The binder covers a surface of CheY, a chemotaxis response regulator from Tistlia consotensis, made up of an exposed strand and the helices and loops around it. No binder described here has been made or tested, so the structures and binding effects are all computed predictions.

Target sequence: MNEVAVVIADDDESQRREIAEFLDRLGVSHAEACDGGEAKKLFTEMQPKIVLLDMNMPKIDGVEAFRWMREQDSRAKIILMSGYMNRVREANESELGAFAVVEKPIPLRTLGQFIKNVLSGRVPA

Starting minibinder, 66 residues: MILIRRVKKKEAGEIIERLEEFARENPEAEFFVDVYEDTVYIMLNDVKALHRLFEEVLEEVRKKLQ

This is the structural model for those sequences.
């Protein structure tokens, strides 16, 4: 099995690459998806412990992808990335339970440390 | 859920003071601060009262700065 720790689901190529390069520097295995279909495929094939899911993508329905992933495996920790906290609040209040939400622009240092802590078990599930 | 929020440096001082005061009285509430240039990132743990306090104080601070 070709498992990875993190799947990055983001249709902004520049942002996605920046995150991936940072995870490389931290030694965190990852796979990248540019749309919801690809994200669902990688989620199934790579069995990630963490999914970074961008909610700002106009084409990708982040809420639908999030709900689908929760139905497949409730143990994966889904971290939402959003520039509009109202939309994230709406998703959270509609019975969707993300593990965390990160307000954009993405703070790579803060996000990277958070990810390492989650993977090492220092943040309770 | 855990929230990682973003504020400007000029907004952060009062927010942090209010969060510290709340956490002293509510030990289950935890937050962490990471300063990055002119931006401050504040991580709020999964305590709804902490989230509500953050939003209230942020709104107050932004009104004062208008």
């Amino acid at each position: 099995m070709n498992e990875v720790a993190v799947v990055i689901a983001d249709d902004d190529e520049s942002q996605r690459r920046e995150i991936a390069e940072f995870l490389d520097r931290l030694g965190v295995s990852h796979a990248e998806a540019c749309d919801g279909g690809e994200a669902k495929k990688l989620f199934t094939e790579m069995q990630p412990k963490i999914v970074l899911l961008d909610m700002n993508m106009p084409k990708i329905d982040g809420v639908e992808a999030f709900r689908w992933m929760r139905e497949q495996d409730s143990r994966a920790k889904i971290i939402l990335m959003s520039g509009y906290m109202n939309r994230v609040r709406e998703a959270n209040e509609s019975e969707l339970g993300a593990f965390a939400v990160v307000e954009k622009p993405i703070p790579l240092r803060t996000l990277g440390q958070f990810i390492k802590n989650v993977l090492s078990g220092r943040v309770p599930a | 859920m855990i929230l990682i929020r973003r504020v400007k440096k000029k907004e952060a001082g009062e927010i942090i003071e209010r969060l510290e005061e709340f956490a002293r009285e509510n030990p289950e509430a935890e937050f962490f601060v990471d300063v990055y240039e002119d931006t401050v990132y504040i991580m709020l743990n999964d305590v709804k009262a902490l989230h509500r306090l953050f939003e209230e104080v942020l709104e107050e601070v932004r009104k004062k700065l208008q």

The binder's first strand pairs with the target backbone from F99 to E103, while its second lies near target R109 and T110. All mutations are in the binder, and each mutant is compared with the parent sequence, the best design up to that point.

## Mutant 1

What do the loop mutations E30S and Y36E do together?

Prediction: The ranking is essentially unchanged, and neither is kept. Binder position 30 makes no steady contact either way. Y36 only grazes target R109, whereas E36 forms a salt bridge with it and a hydrogen bond to target T110, without evident net benefit.

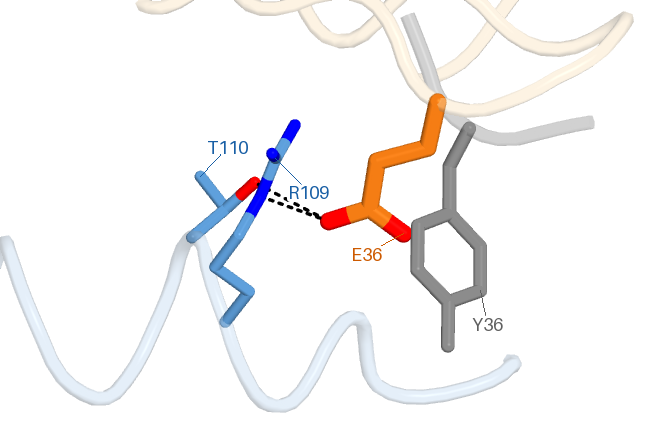
Y36E beside target R109 and T110, with the old side chain gray, the new one orange and target residues blue. These views use one predicted model apiece and draw its polar contacts as dashes; some don't hold up in repeat predictions, and the text doesn't count them.

## Mutant 2

What if M1W at the N-terminus joins D34T in the second strand?

Prediction: The mutant ranks far worse and cannot be placed reliably. Binder M1 normally rests against target N92, A98 and V101, and D34 bonds to target R109 and T110. Tryptophan's bulk or the lost charge could be responsible.

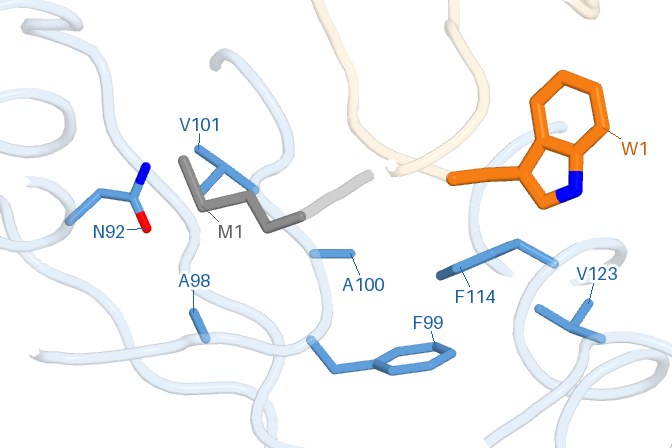
M1W, overlaid on the parent's pose, near target N92, A98 and V101.

## Mutant 3

How does M1N fare with I4Y in the first strand?

Prediction: Predicted affinity falls sharply, leaving the binding mode uncertain. Binder I4 pairs with the target strand and packs against target V102 and F114. Tyrosine may crowd that spot, or asparagine may be too polar to replace methionine.

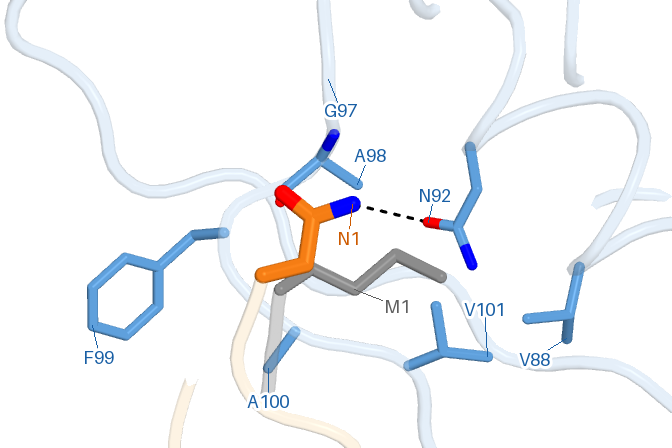
M1N near target N92, A98 and V101.

## Mutant 4

What follows from the strand mutations R5Q and D34Q, plus Y36F?

Prediction: This mutant scores far below the parent sequence, with no dependable pose. The glutamines remove the charges behind two salt bridges, binder R5 to target E103 and binder D34 to target R109. That is a plausible cause, though no mutation is isolated.

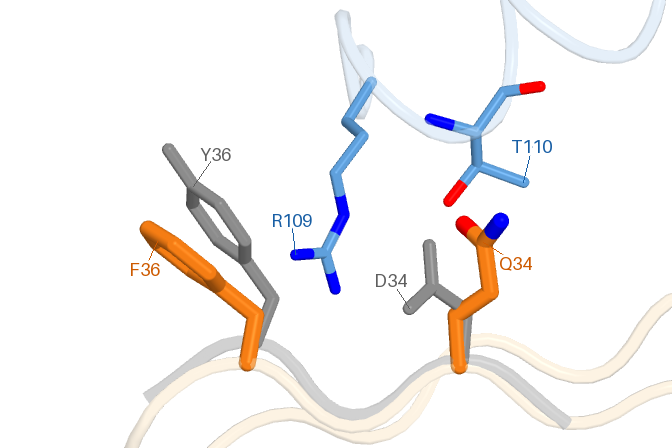
D34Q and Y36F, overlaid on the parent's pose, near target R109 and T110.

## Mutant 5

Does I2L in the first strand make a difference?

Prediction: It ranks worse, and its placement is uncertain. Binder I2 pairs with the target backbone and nestles against target F99, A100 and F114. Leucine is similarly hydrophobic, so isoleucine's strand-favoring, beta-branched shape probably matters.

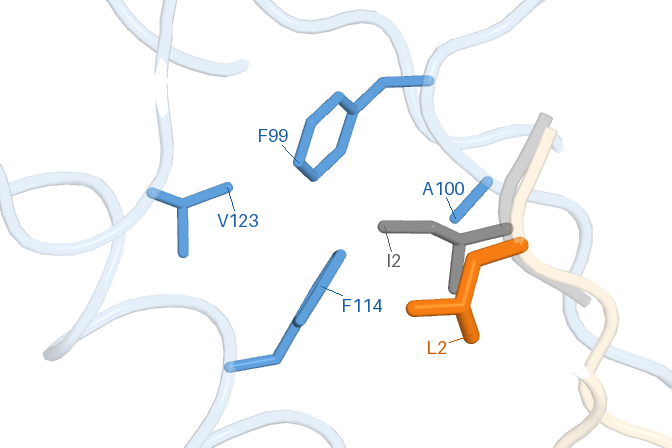
I2L among target F99, A100, F114 and V123.

## Mutant 6

What does M1E do alone?

Prediction: A much weaker binder is expected, and no clear pose emerges. Glutamate's charge probably suits the nonpolar target residues A98 and V101 poorly compared with methionine.

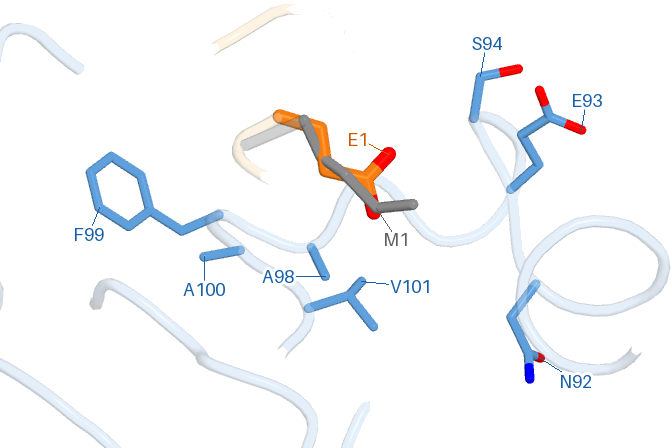
M1E near target N92, A98 and V101.

## Mutant 7

How about V35E in the second strand?

Prediction: It scores level with the parent sequence and is set aside. Binder V35 hydrogen-bonds to target R109 through its backbone, while E35 only brushes that residue, suggesting the bond is dispensable.

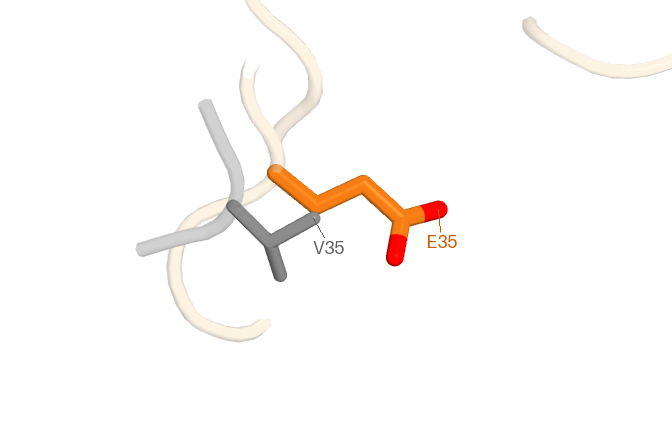
V35E, with no target residue close enough to draw.

## Mutant 8

What happens when V35P accompanies Y36E?

Prediction: Predicted affinity rises, and both mutations are carried forward. Binder P35 retains the backbone hydrogen bond to target R109, and E36 lightly touches target P107, R109 and T110. Since Y36E brings no gain in mutant 1, stiffening by proline may contribute, but V35P is not tried alone.

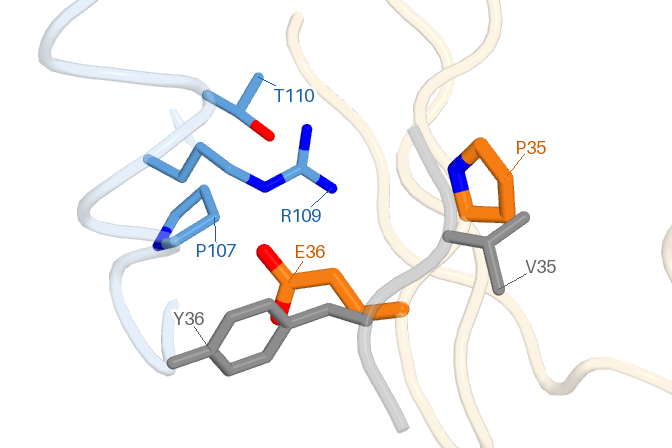
V35P and Y36E near target P107, R109 and T110.

## Mutant 9

How does the first strand respond to I2F and R6E?

Prediction: The design ranks far worse, without a trustworthy pose. Phenylalanine may be too large for the site of binder I2. Binder R6 lies against target E103 and P105, so glutamate there could also bring like charges together.

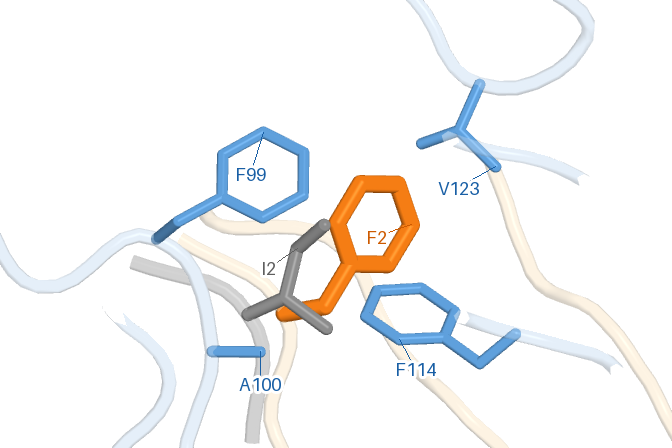
I2F among target F99, A100, F114 and V123.

## Mutant 10

What is the effect of F32R in the second strand?

Prediction: It scores above the parent sequence and is kept. Binder F32 has no steady target contact, while R32 just reaches target N117. A polar residue may suit this rim position, though so faint a contact explains little.

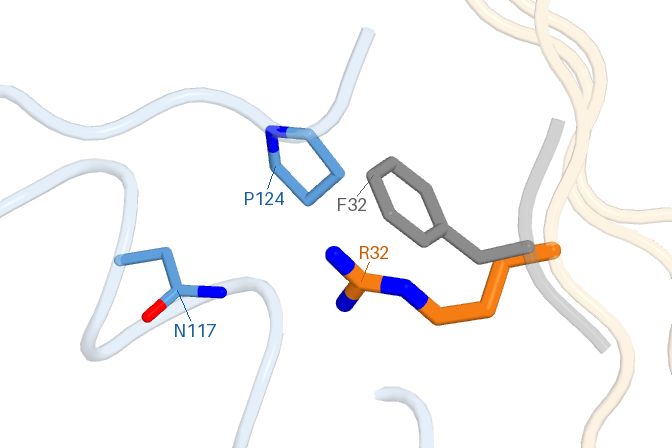
F32R near target N117 and P124.

## Mutant 11

Does R62K in the second helix matter?

Prediction: Predicted affinity holds about steady, and arginine stays. Neither residue consistently touches the target. Elsewhere, binder P35 loses its hydrogen bond to target R109 at no apparent cost.

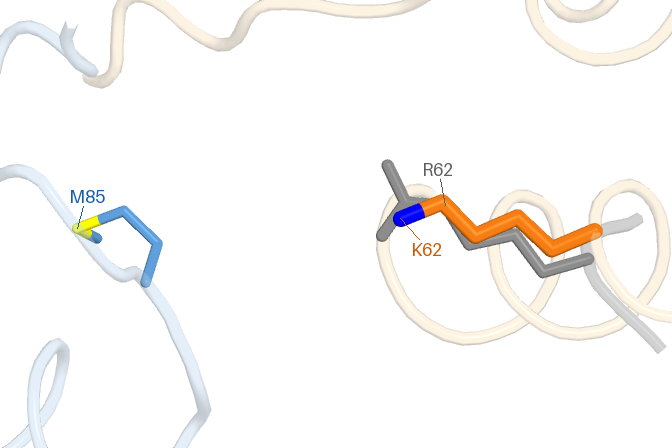
R62K with target M85.

## Mutant 12

What comes of F31A in the second strand?

Prediction: The mutant is expected to be a weaker binder. Neither residue has a steady target contact, and binder M1 and D34 actually gain contacts with target A100 and R109, respectively. The interface does not explain the decline; phenylalanine may support the binder's own fold.

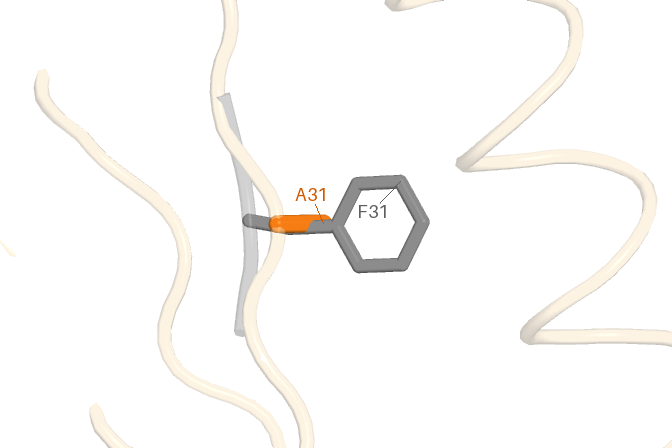
F31A, with no target residue within drawing range.

## Mutant 13

And L3F, within the first strand?

Prediction: Predicted affinity falls steeply. Binder L3 touches target V88 and V101, but F3 keeps only V101. Binder I2 also loses its packing against target F99 and A100, and I4 against target F114, suggesting that the ring displaces the strand.

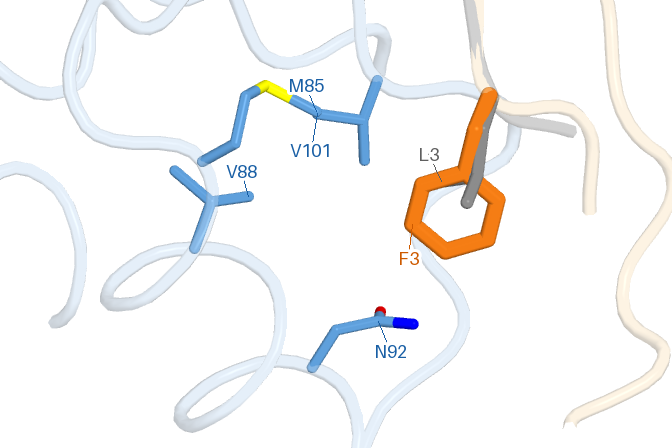
L3F among target M85, V88, N92 and V101.

## Mutant 14

How does R5K, in the same strand, compare?

Prediction: It ranks worse. The salt bridge from binder R5 to target E103 gives way to glancing contacts with target M85 and E103. New hydrogen bonds from binder E36 to target T110 do not compensate. Arginine's reach and forked tip seem to matter beyond its charge.

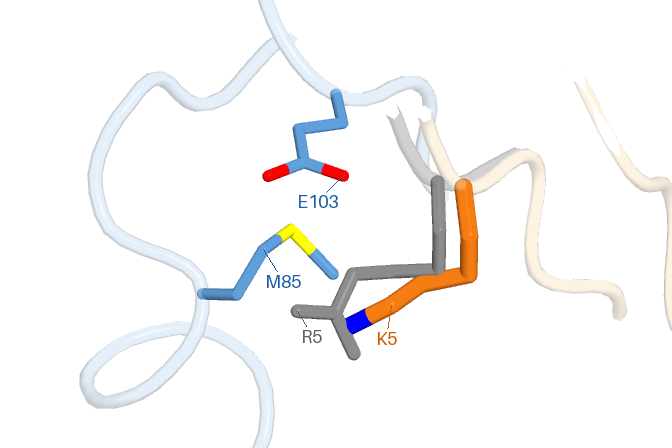
R5K beside target M85 and E103.

## Mutant 15

What does M1P do at the N-terminus?

Prediction: A stronger binder is expected, and proline is adopted. Packing shifts from target E95, A98 and V101 to S94, A100 and V101, where the compact ring may fit more snugly. Binder R5 also gains a salt bridge to target E90, and binder E36 gains hydrogen bonds to target T110.

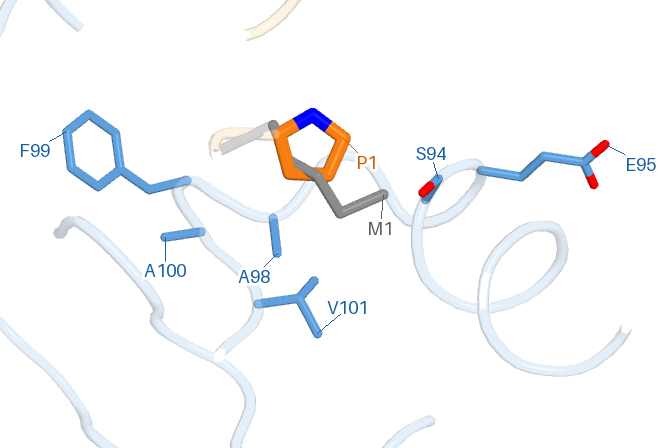
M1P near target S94, E95, A98, A100 and V101.

## Mutant 16

What if D34E lengthens the second strand's acidic side chain?

Prediction: The ranking hardly moves, so the parent sequence stands. Either acid rests against target T110, although binder E59 loses a salt bridge to target R87.

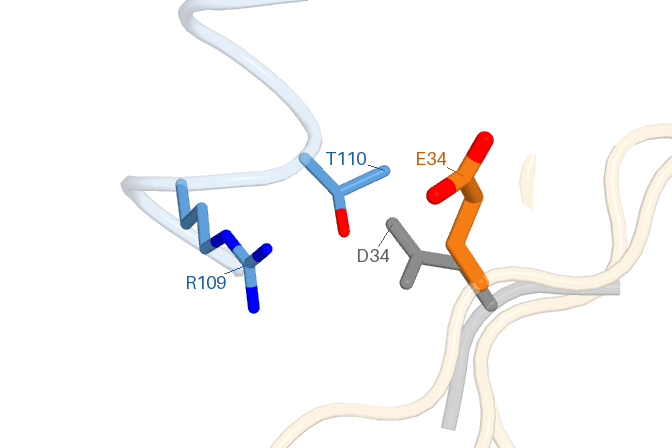
D34E beside target R109 and T110.

## Mutant 17

How do R32E, D34E and the loop mutation E37G combine?

Prediction: They score far below the parent sequence, and the pose is unresolved. D34E alone is neutral, which points toward the charge reversal near target N117, the flexible glycine, or their combination. Binder E37 has no steady target contact to lose.

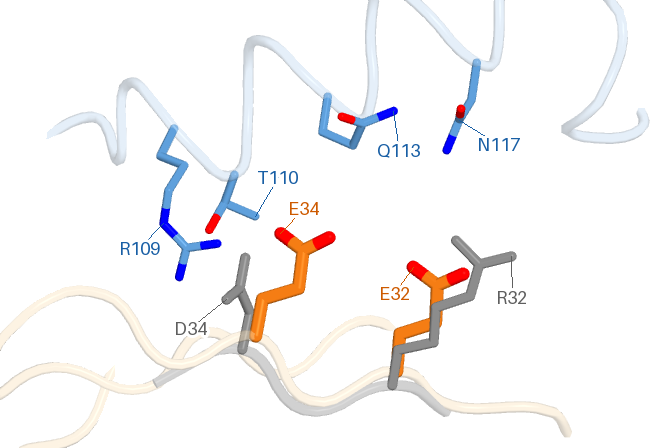
R32E and D34E, overlaid on the parent's pose, near target R109, T110, Q113 and N117.

## Mutant 18

What about D34E with neighboring V33P and, in the first helix, K10R?

Prediction: The mutant ranks better, and all three are retained. Binder position 34 still meets target T110, while positions 10 and 33 make no steady contact. Binder P1 trades target S94 for N92, and binder R5 and E55 lose contacts with target E90 and R87, respectively. These changes offer no clear explanation, though proline might favor a useful backbone shape.

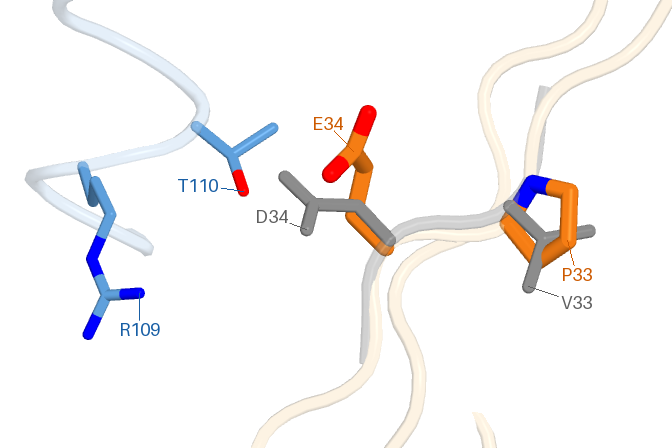
V33P and D34E with target R109 and T110.

## Mutant 19

What results from pairing E25R in the first helix with E37G?

Prediction: Predicted affinity falls a long way, with no reliable placement. Neither original glutamate steadily contacts the target. E37G also appears in mutant 17, so a loosened loop is plausible, as is a cost from losing negative charge, but neither is isolated.

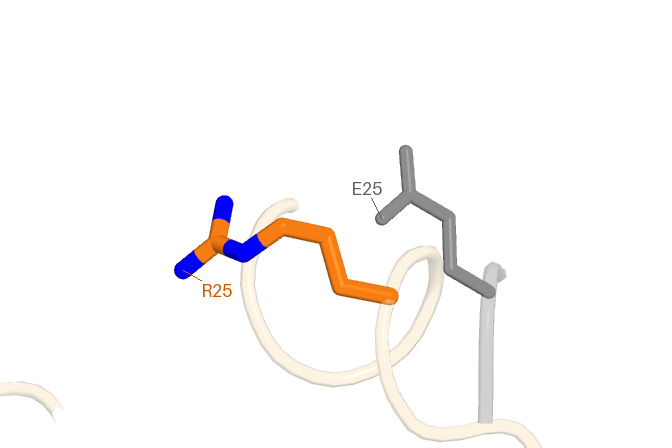
E25R, overlaid on the parent's pose, with no target residue near enough to draw.

## What does this target want?

Mutant 18 is the best design overall, ranking far better than the start with a confidently modelled interface. It carries M1P, K10R, F32R, V33P, D34E, V35P and Y36E.

Final sequence: PILIRRVKKREAGEIIERLEEFARENPEAEFRPEPEEDTVYIMLNDVKALHRLFEEVLEEVRKKLQ

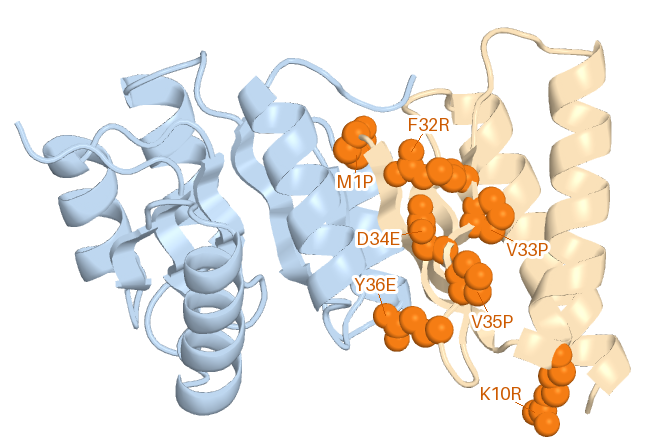
The final complex, with the target pale blue, the binder pale orange and side chains that differ from the start as orange spheres.

The predictions favor a binder strand that pairs with target F99, V101 and E103. Along it, they favor compact proline at position 1, aliphatic I2, L3 and I4 against the target's nonpolar patch, and arginines at 5 and 6 beside target E103. Around this core, binder Y41 and M43 cover target P107 and F114, binder H51 hydrogen-bonds to target N92, and binder E55 and E59 pair with target R89, although these positions are never varied.

At the binder's rim, the predictions favor arginine at 32, accept either acid at 34, and support prolines at 33 and 35 within the combinations tried. They disfavor glutamate at 1, leucine at 2, phenylalanine at 3, lysine at 5 and alanine at 31. Less certainly, they also argue against other aromatic residues at the N-terminus or in the first strand, and against glycine at 37.